The starting design was an antibody Fv directed at a bacterial ammonia monooxygenase, or possibly one domain of it.

Target sequence: MAKLMEIINGKTFSHIFFCPGCQCGHGVNVKPDNQAPVWTLVGTLDNPTVQPSIRVQSGNEHGPTVCHSFITDGKIQFLSDCTHALAGQTVELPDMDD

Starting heavy (VH) and light (VL) sequences: VH: QVQLVQSGAEVKKPGSSVKVSCKASGGSLSDMGISWVRQAPGQGLEWMGWILPGLDITNYAQKFQGRVIITADESSNTAYMELNSLKSEDTAVYYCAKSFFKILSPGSFLFRQIFDIWGQGTMVTVSS VL: DIVLTQTPLSLPVSLGDQASISCRSSQSLLSSNGENRLHWYLQKPGQSPKLLIYKASNRFSGVPDRFSGSGSGTDFTLKISRVEAEDLGVYFCSQSSKMTTVTFGAGTKLELK

Folding the sequences together gives this model.
Amino acid sequence: MAKLMEIINGKTFSHIFFCPGCQCGHGVNVKPDNQAPVWTLVGTLDNPTVQPSIRVQSGNEHGPTVCHSFITDGKIQFLSDCTHALAGQTVELPDMDD
Amino acid sequence: QVQLVQSGAEVKKPGSSVKVSCKASGGSLSDMGISWVRQAPGQGLEWMGWILPGLDITNYAQKFQGRVIITADESSNTAYMELNSLKSEDTAVYYCAKSFFKILSPGSFLFRQIFDIWGQGTMVTVSS
Amino acid sequence: DIVLTQTPLSLPVSLGDQASISCRSSQSLLSSNGENRLHWYLQKPGQSPKLLIYKASNRFSGVPDRFSGSGSGTDFTLKISRVEAEDLGVYFCSQSSKMTTVTFGAGTKLELK
Repeated sequence: MAKLMEIINGKTFSHIFFCPGCQCGHGVNVKPDNQAPVWTLVGTLDNPTVQPSIRVQSGNEHGPTVCHSFITDGKIQFLSDCTHALAGQTVELPDMDD
Repeated sequence: QVQLVQSGAEVKKPGSSVKVSCKASGGSLSDMGISWVRQAPGQGLEWMGWILPGLDITNYAQKFQGRVIITADESSNTAYMELNSLKSEDTAVYYCAKSFFKILSPGSFLFRQIFDIWGQGTMVTVSS
Repeated sequence: DIVLTQTPLSLPVSLGDQASISCRSSQSLLSSNGENRLHWYLQKPGQSPKLLIYKASNRFSGVPDRFSGSGSGTDFTLKISRVEAEDLGVYFCSQSSKMTTVTFGAGTKLELK
């Protein structure tokens, strides 16, 4: 089952995934021609490695939120600066619908 | 309140194409997902694909890959479904349906395939 | 693909009866956050489908409390405690456990005896 979904004509994201820490979708871009930061994707969509780390900063009614992770060989490693319950843990990257 | 209004019934010959429109009111297409679902006479519901106009992405059911094109025009707040190479078994009512979608931040979005608003349906008849 | 099997396909009732409709999934619909990605729709004759229950057990806005959903993983049930004439039609379960695909059950027709 694919852990990343490719977006053929995406302008901001070239790929999206479901983040189990944030319980929402995140995106990355691997296309150098897009007006967005550029990551490197290796492996398959079922077993991806994305480099460098992915840091998503946002906010809610309770203050700033941070999700900071590495995706390696189909697993997602959350760094300790995450503001969600999976901070510091490594889990399988779920399929897109999780 | 969001409403979805579809284009009128169509009669088509085998081998031709049809393009059905779905105009949204009461909300922007950028704040929703749109799925297309069909129902052959006396049959159940069959999901065809979705579009997320706010992210400019589409996904198609494997059965329709290569025959269906789903698009959106944000200036007219209208989504479209085009089905090519029509056959008699494509005779059906075609629905558009709204799902939940919201961009939360530049790197985050919410998407749930729960269809809370449906268009009225468009009958497409394919006969030789 | 995830297959949803509804039983029965036809359910004859008298008004006031309790009705129970089953939906079984070929794969678990329980997500990692504890949500069951299984939804119920009613299509009355000549109408578009309408959402009744989402995430297995949550009634959508405006749905009477005589409708209840239950179940987890692969086995789900929709119950109607006292069937009214406006409840007649075809009930579909739907799964959304994968962002890339949606499937529907074949439908259960609730009809008068």

All structures and binding outcomes described here were computed, and none was measured. Numbering runs sequentially along each chain.

CDR-H3 lay along a target strand, where heavy G107 and F109 made backbone hydrogen bonds with target G27 and G25. The F109 ring rested against target I16, G25 and H26, while CDR-H2 covered target M5, I7 and F13. Light N33 hydrogen-bonded to target Q23, light K98 formed a salt bridge with target D95, and light M99 lay against target M96.

## Mutant 1

Heavy G107->Q/Q113->N was predicted to improve binding and became the current lead. Q107 kept the backbone pairing with target G27 but lost glycine's bond to H26, and heavy position 113 made no lasting contact as either residue. Elsewhere, light S32 gained hydrogen bonds to target Q23 and the P20 backbone. Replacing glycine may have stiffened CDR-H3, although neither mutation was tested alone.

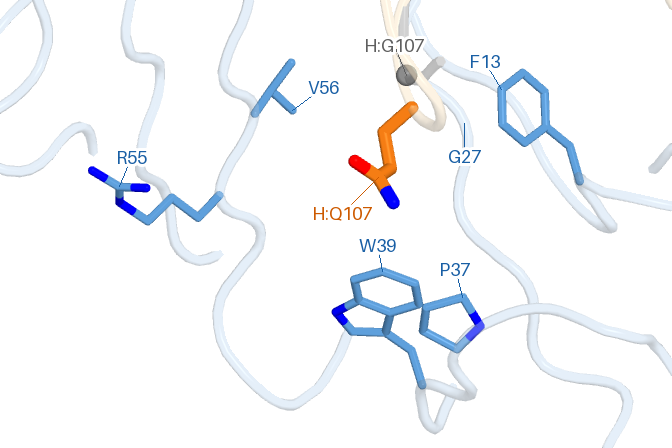
Heavy G107->Q near target F13, G27 and V56, with the old side chain in gray, the new in orange and target residues in blue. Each close-up shows one of several predicted models, with close polar atoms joined by dashes; the text follows the consensus of the predictions, so the two can differ.

## Mutant 2

With heavy S108->T/light S32->G, predicted binding was weaker than the current lead's. T108 pressed against target H26 and hydrogen-bonded to it, where serine had only grazed the surface. However, G32, lacking a hydroxyl, gave up the bonds to target P20 and Q23, and heavy L104 lost its backbone bond to target S58. These losses may have outweighed the gain.

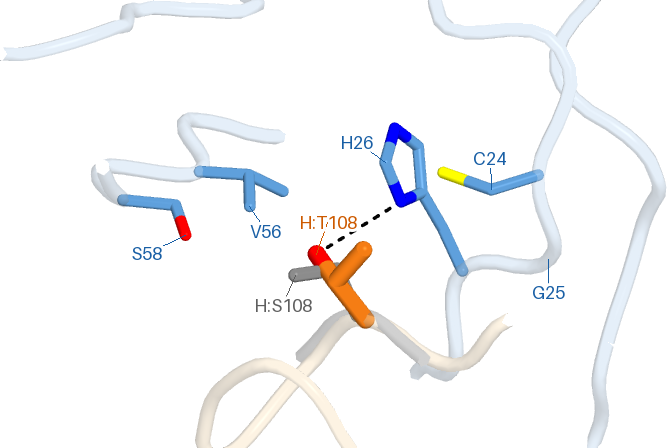
Heavy S108->T beside target G25, H26 and V56.

## Mutant 3

Heavy S105->G/heavy F109->I/light S31->F was predicted to impair binding severely. I109 retained the backbone pairing and the contact with target I16, but not the ring's packing against F13, G25 and H26. Heavy G105 and light F31 found no stable partners, the pose shifted, and light S32 and N33 lost contacts with target Q23. A branched aliphatic side chain probably could not cover the same surface as a flat ring.

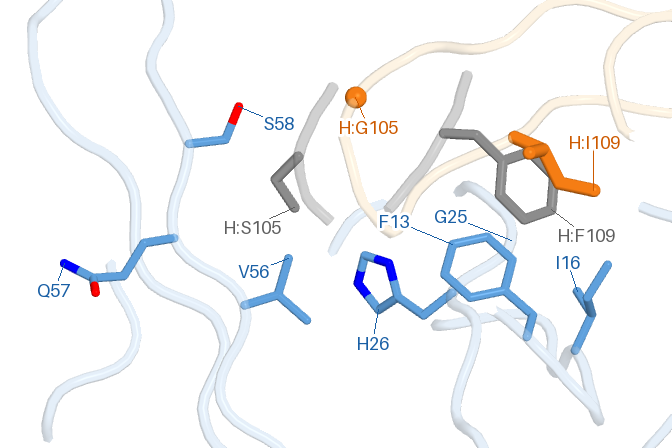
Heavy F109->I/S105->G with target F13, I16, H26 and S58.

## Mutant 4

Predicted binding was also much weaker for heavy F109->L/light S31->I. Leucine reached target F13 and G25 but no longer I16 or H26, and light I31 lost serine's faint contact with target Q23. The pose moved, breaking the hydrogen bonds from light S32 and R37 to that glutamine. Either poorer packing or the disturbed CDR-L1 could have been responsible.

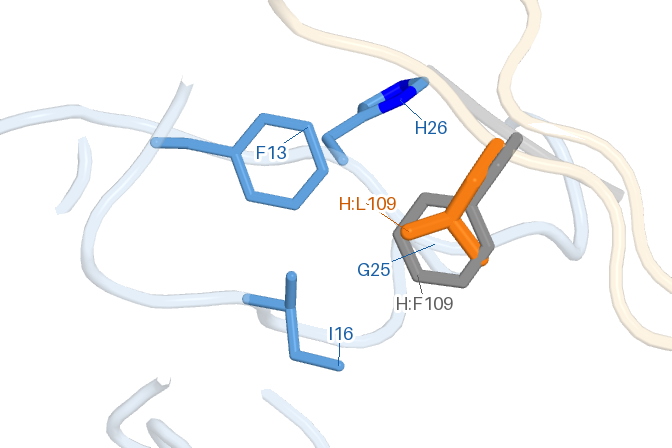
Heavy F109->L among target F13, I16, G25 and H26.

## Mutant 5

Heavy S108->G/heavy F109->M/light S32->I weakened predicted binding sharply. Methionine reached the same target residues as phenylalanine, but the backbone pairing with G25 was lost as the pose shifted. Heavy G108 remained marginal, and light I32 traded hydrogen bonds for nonpolar contact with target P20, L86 and V91. Packing apparently did not compensate, and the glycine may have loosened the loop.

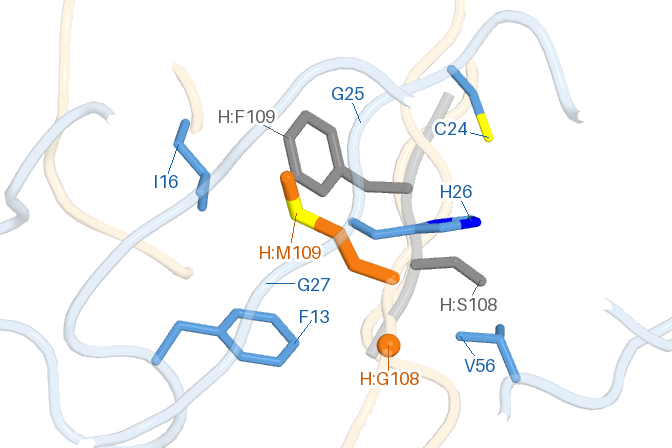
Heavy F109->M/S108->G near target F13, I16, G25 and H26.

## Mutant 6

For heavy S105->P/F109->L, the prediction was far weaker binding. L109 touched target I16 and G25 but lost F13 and H26. Proline gave up serine's glancing contact with target V56 to S58, and neighboring heavy L104 lost its bond to S58, perhaps because proline constrained the backbone. Leucine thus fared poorly even with the light chain unchanged.

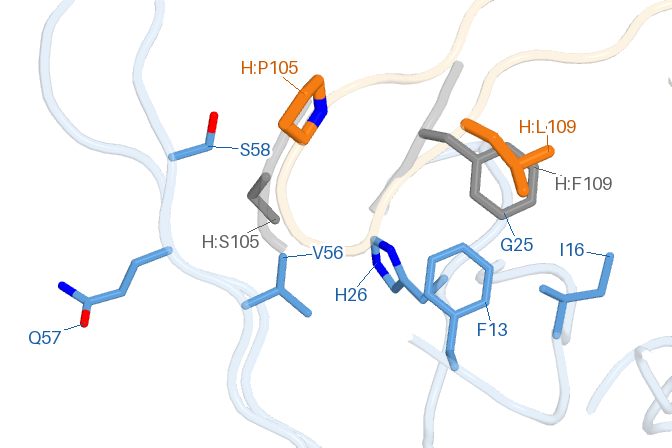
Heavy F109->L/S105->P with target I16, G25, V56 and S58.

## Mutant 7

Heavy L104->F/light S32->G was predicted to impair binding. F104 merely brushed target C24, S58 and G59, without leucine's backbone bond to S58, so the added bulk yielded no firm packing. Light G32 again forfeited the bonds to target P20 and Q23. Either loss could explain the decline.

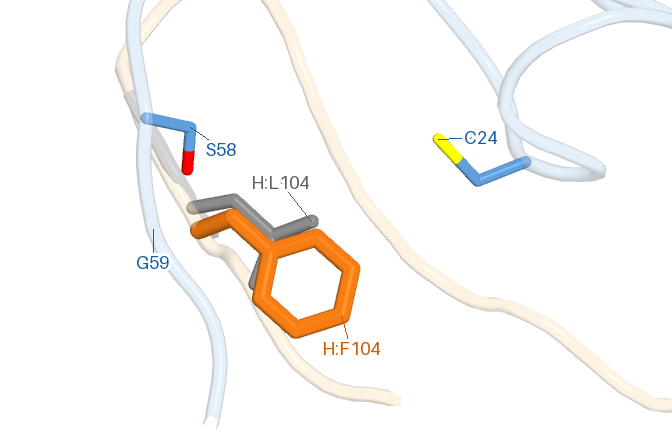
Heavy L104->F beside target C24, S58 and G59.

## Mutant 8

Light S32->R/S97->R/K98->Y gave weaker predicted binding. The arginines suited the target's acidic tail: R32 formed a salt bridge with target D98, and R97 with D97 and D98. Light Y98 lay against target M1 and D97, a firmer contact than lysine's in the current lead. Yet light S32 and R37 no longer supplied bonds to target Q23, and heavy F109 slipped off target F13. Salt bridges to an exposed tail may have been poor compensation.

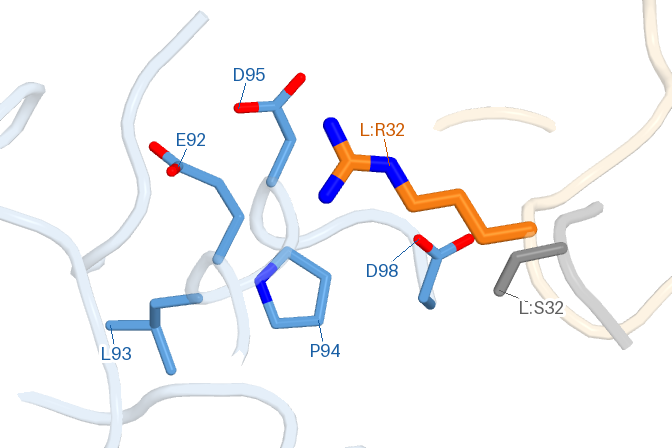
Light S32->R near target P94, D95 and D98, with the old binder laid onto the new pose.

## Mutant 9

Binding was predicted to be much weaker with heavy I57->L/S105->R/S108->P. L57 extended its contacts from target I7 to M5 and I16, P108 settled against target C24, V56 and S58, and R105 found no partner. The backbone bond from heavy L104 to target S58 disappeared, as did the pairing of heavy Q107 with target G27, suggesting that the loop had been distorted.

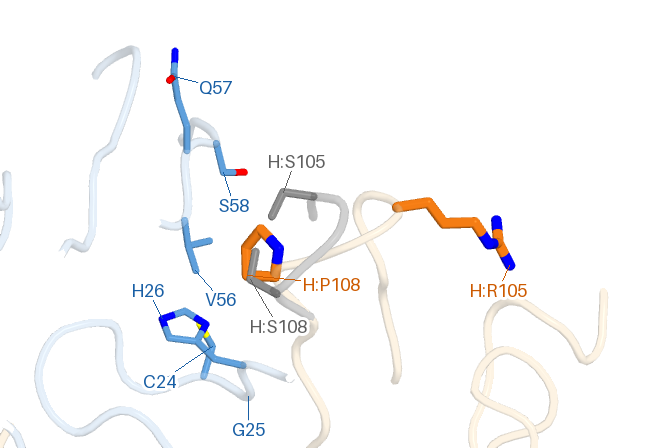
Heavy S108->P/S105->R near target C24, V56 and S58.

## Mutant 10

Heavy Q107->W/light K98->Y was predicted to improve binding and replaced the current lead. Tryptophan preserved the backbone pairing with target G27 and spread across a patch including T12, F13, V28, P37 and W39. Light Y98 met target F18, where lysine had only skimmed the acidic tail. The added aromatic packing may have offset the lost hydrogen bonds of light S32 and R37, while light N33 gained one to target Q23.

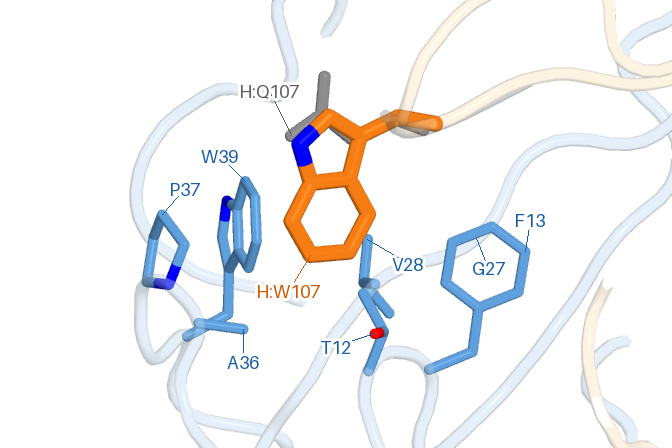
Heavy Q107->W near target F13, G27, P37 and W39.

## Mutant 11

Predicted binding was stronger for heavy W107->Q/heavy R112->D/light S97->Y, which became the current lead. Q107 surrendered the broad tryptophan contact but still paired with target G27 and touched V56. Neither heavy D112 nor light Y97 held a contact, whereas their predecessors had grazed target Q23 and rested against target D98, respectively. Heavy F109 gained packing against target H26, and light Y98 moved from target F18 to the tail. These contacts did not clearly explain the gain, but they showed that tryptophan was dispensable.

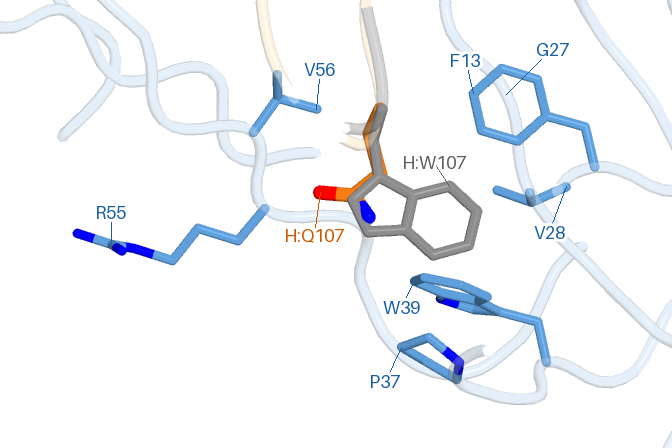
Heavy W107->Q near target F13, G27 and V56.

## Mutant 12

Heavy S105->F/heavy F109->N/light Y98->R was predicted to impair binding greatly. The complex could not be modelled reliably, so new contacts could not be assigned. In the current lead, heavy S105 had met target S58, heavy F109 the patch around target I16, and light Y98 the tail. Exchanging both rings for polar side chains plausibly removed important packing.

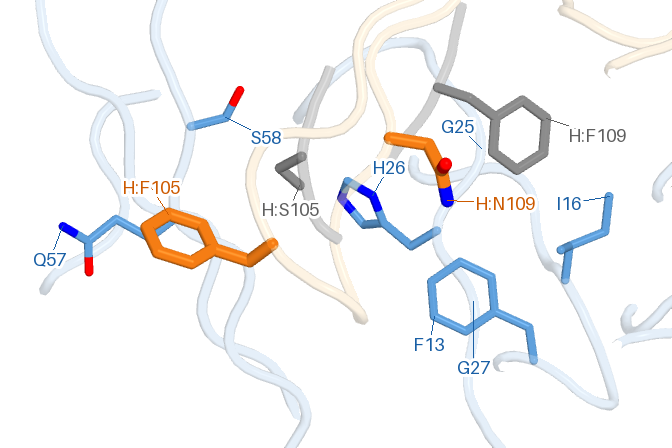
Heavy F109->N/S105->F with target F13, I16, H26 and S58.

## Mutant 13

A large drop in predicted binding followed heavy I57->E/light R37->K. Glutamate lost target I16 and placed a charge against nonpolar M5 and I7, which was probably unfavorable. Lysine lost arginine's faint contact with target Q23. CDR-H3 also gave up contacts with target S58 and F13.

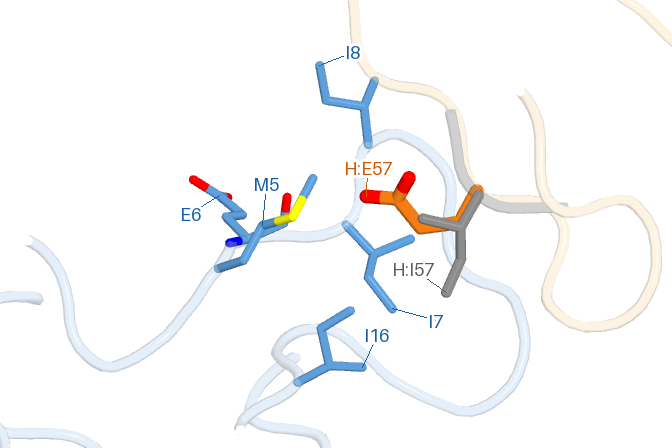
Heavy I57->E among target M5, I7 and I16.

## Mutant 14

With heavy T58->F/heavy L104->M/light Y98->W, predicted binding was far weaker. Heavy F58 only brushed target M5, as threonine had, and light W98 covered the same tail residues as tyrosine. Heavy M104 kept the bond to target S58 but lost leucine's packing against C24. So small a change in contacts left the size of the decline unexplained.

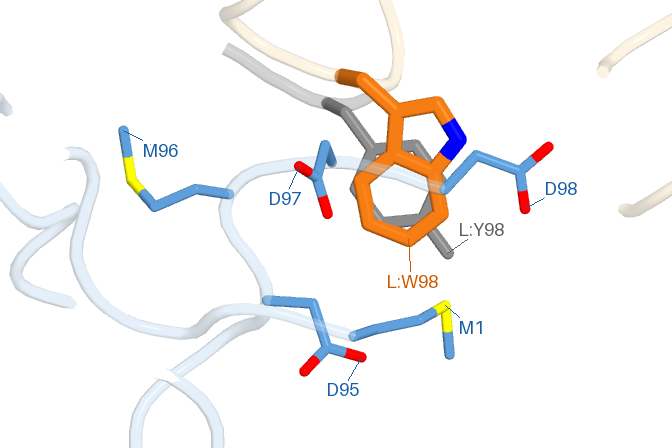
Light Y98->W beside target D95, M96, D97 and D98.

## Mutant 15

Light R37->K/Y98->D was predicted to impair binding markedly. Aspartate lost tyrosine's packing along target D95 to D98 and sat close to the like charge of target D98, probably causing repulsion. Light D1 lost its backbone bond to that residue, and light K37 again made no stable contact.

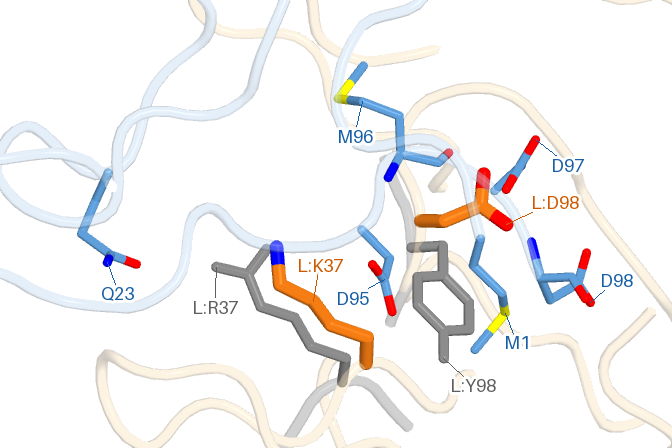
Light Y98->D/R37->K with target Q23, D95, M96 and D98.

## The final design and the target's preferences

Mutant 11 was the best design overall, with a confidently modelled interface and much stronger predicted binding than the start. It carried heavy G107->Q/R112->D/Q113->N and light S97->Y/K98->Y.

Final sequences: VH: QVQLVQSGAEVKKPGSSVKVSCKASGGSLSDMGISWVRQAPGQGLEWMGWILPGLDITNYAQKFQGRVIITADESSNTAYMELNSLKSEDTAVYYCAKSFFKILSPQSFLFDNIFDIWGQGTMVTVSS VL: DIVLTQTPLSLPVSLGDQASISCRSSQSLLSSNGENRLHWYLQKPGQSPKLLIYKASNRFSGVPDRFSGSGSGTDFTLKISRVEAEDLGVYFCSQSYYMTTVTFGAGTKLELK

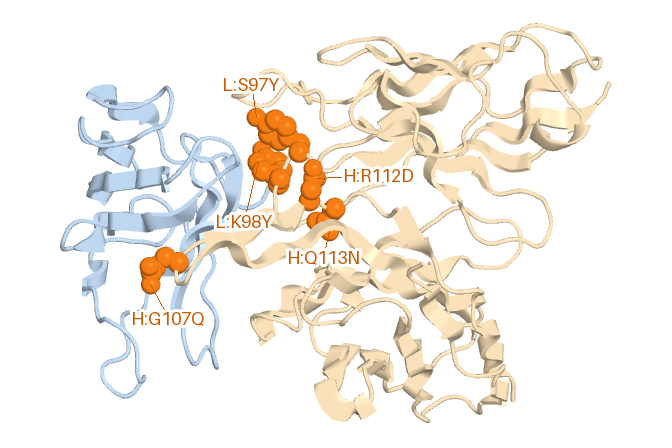
The whole final complex, with the target in pale blue, the binder in pale orange and side chains differing from the start as orange spheres.

Because mutations were always combined, the preferences at single positions remained inferences. The predictions favored a CDR-H3 whose backbone bonded to target G25, G27 and S58 through heavy F109, Q107 and L104. Phenylalanine suited heavy 109, covering target F13, I16 and H26, and every mutant that replaced it fared far worse. Heavy 107 accepted glutamine or tryptophan, whereas leucine at 104 and serines at 105 and 108 were best retained.

Around this core, the predictions favored nonpolar CDR-H2 side chains, such as heavy W50, L55 and I57, over target M5, I7, F13 and I16. Target Q23 was suited by the small polar light S32 and N33, with R37 kept nearby. The tail was best served by light Y98, with light M99 and T100 against target M96. The changes to avoid were proline within this stretch of CDR-H3, acidic residues at heavy 57 or light 98, and salt bridges to the tail gained at the expense of the central contacts.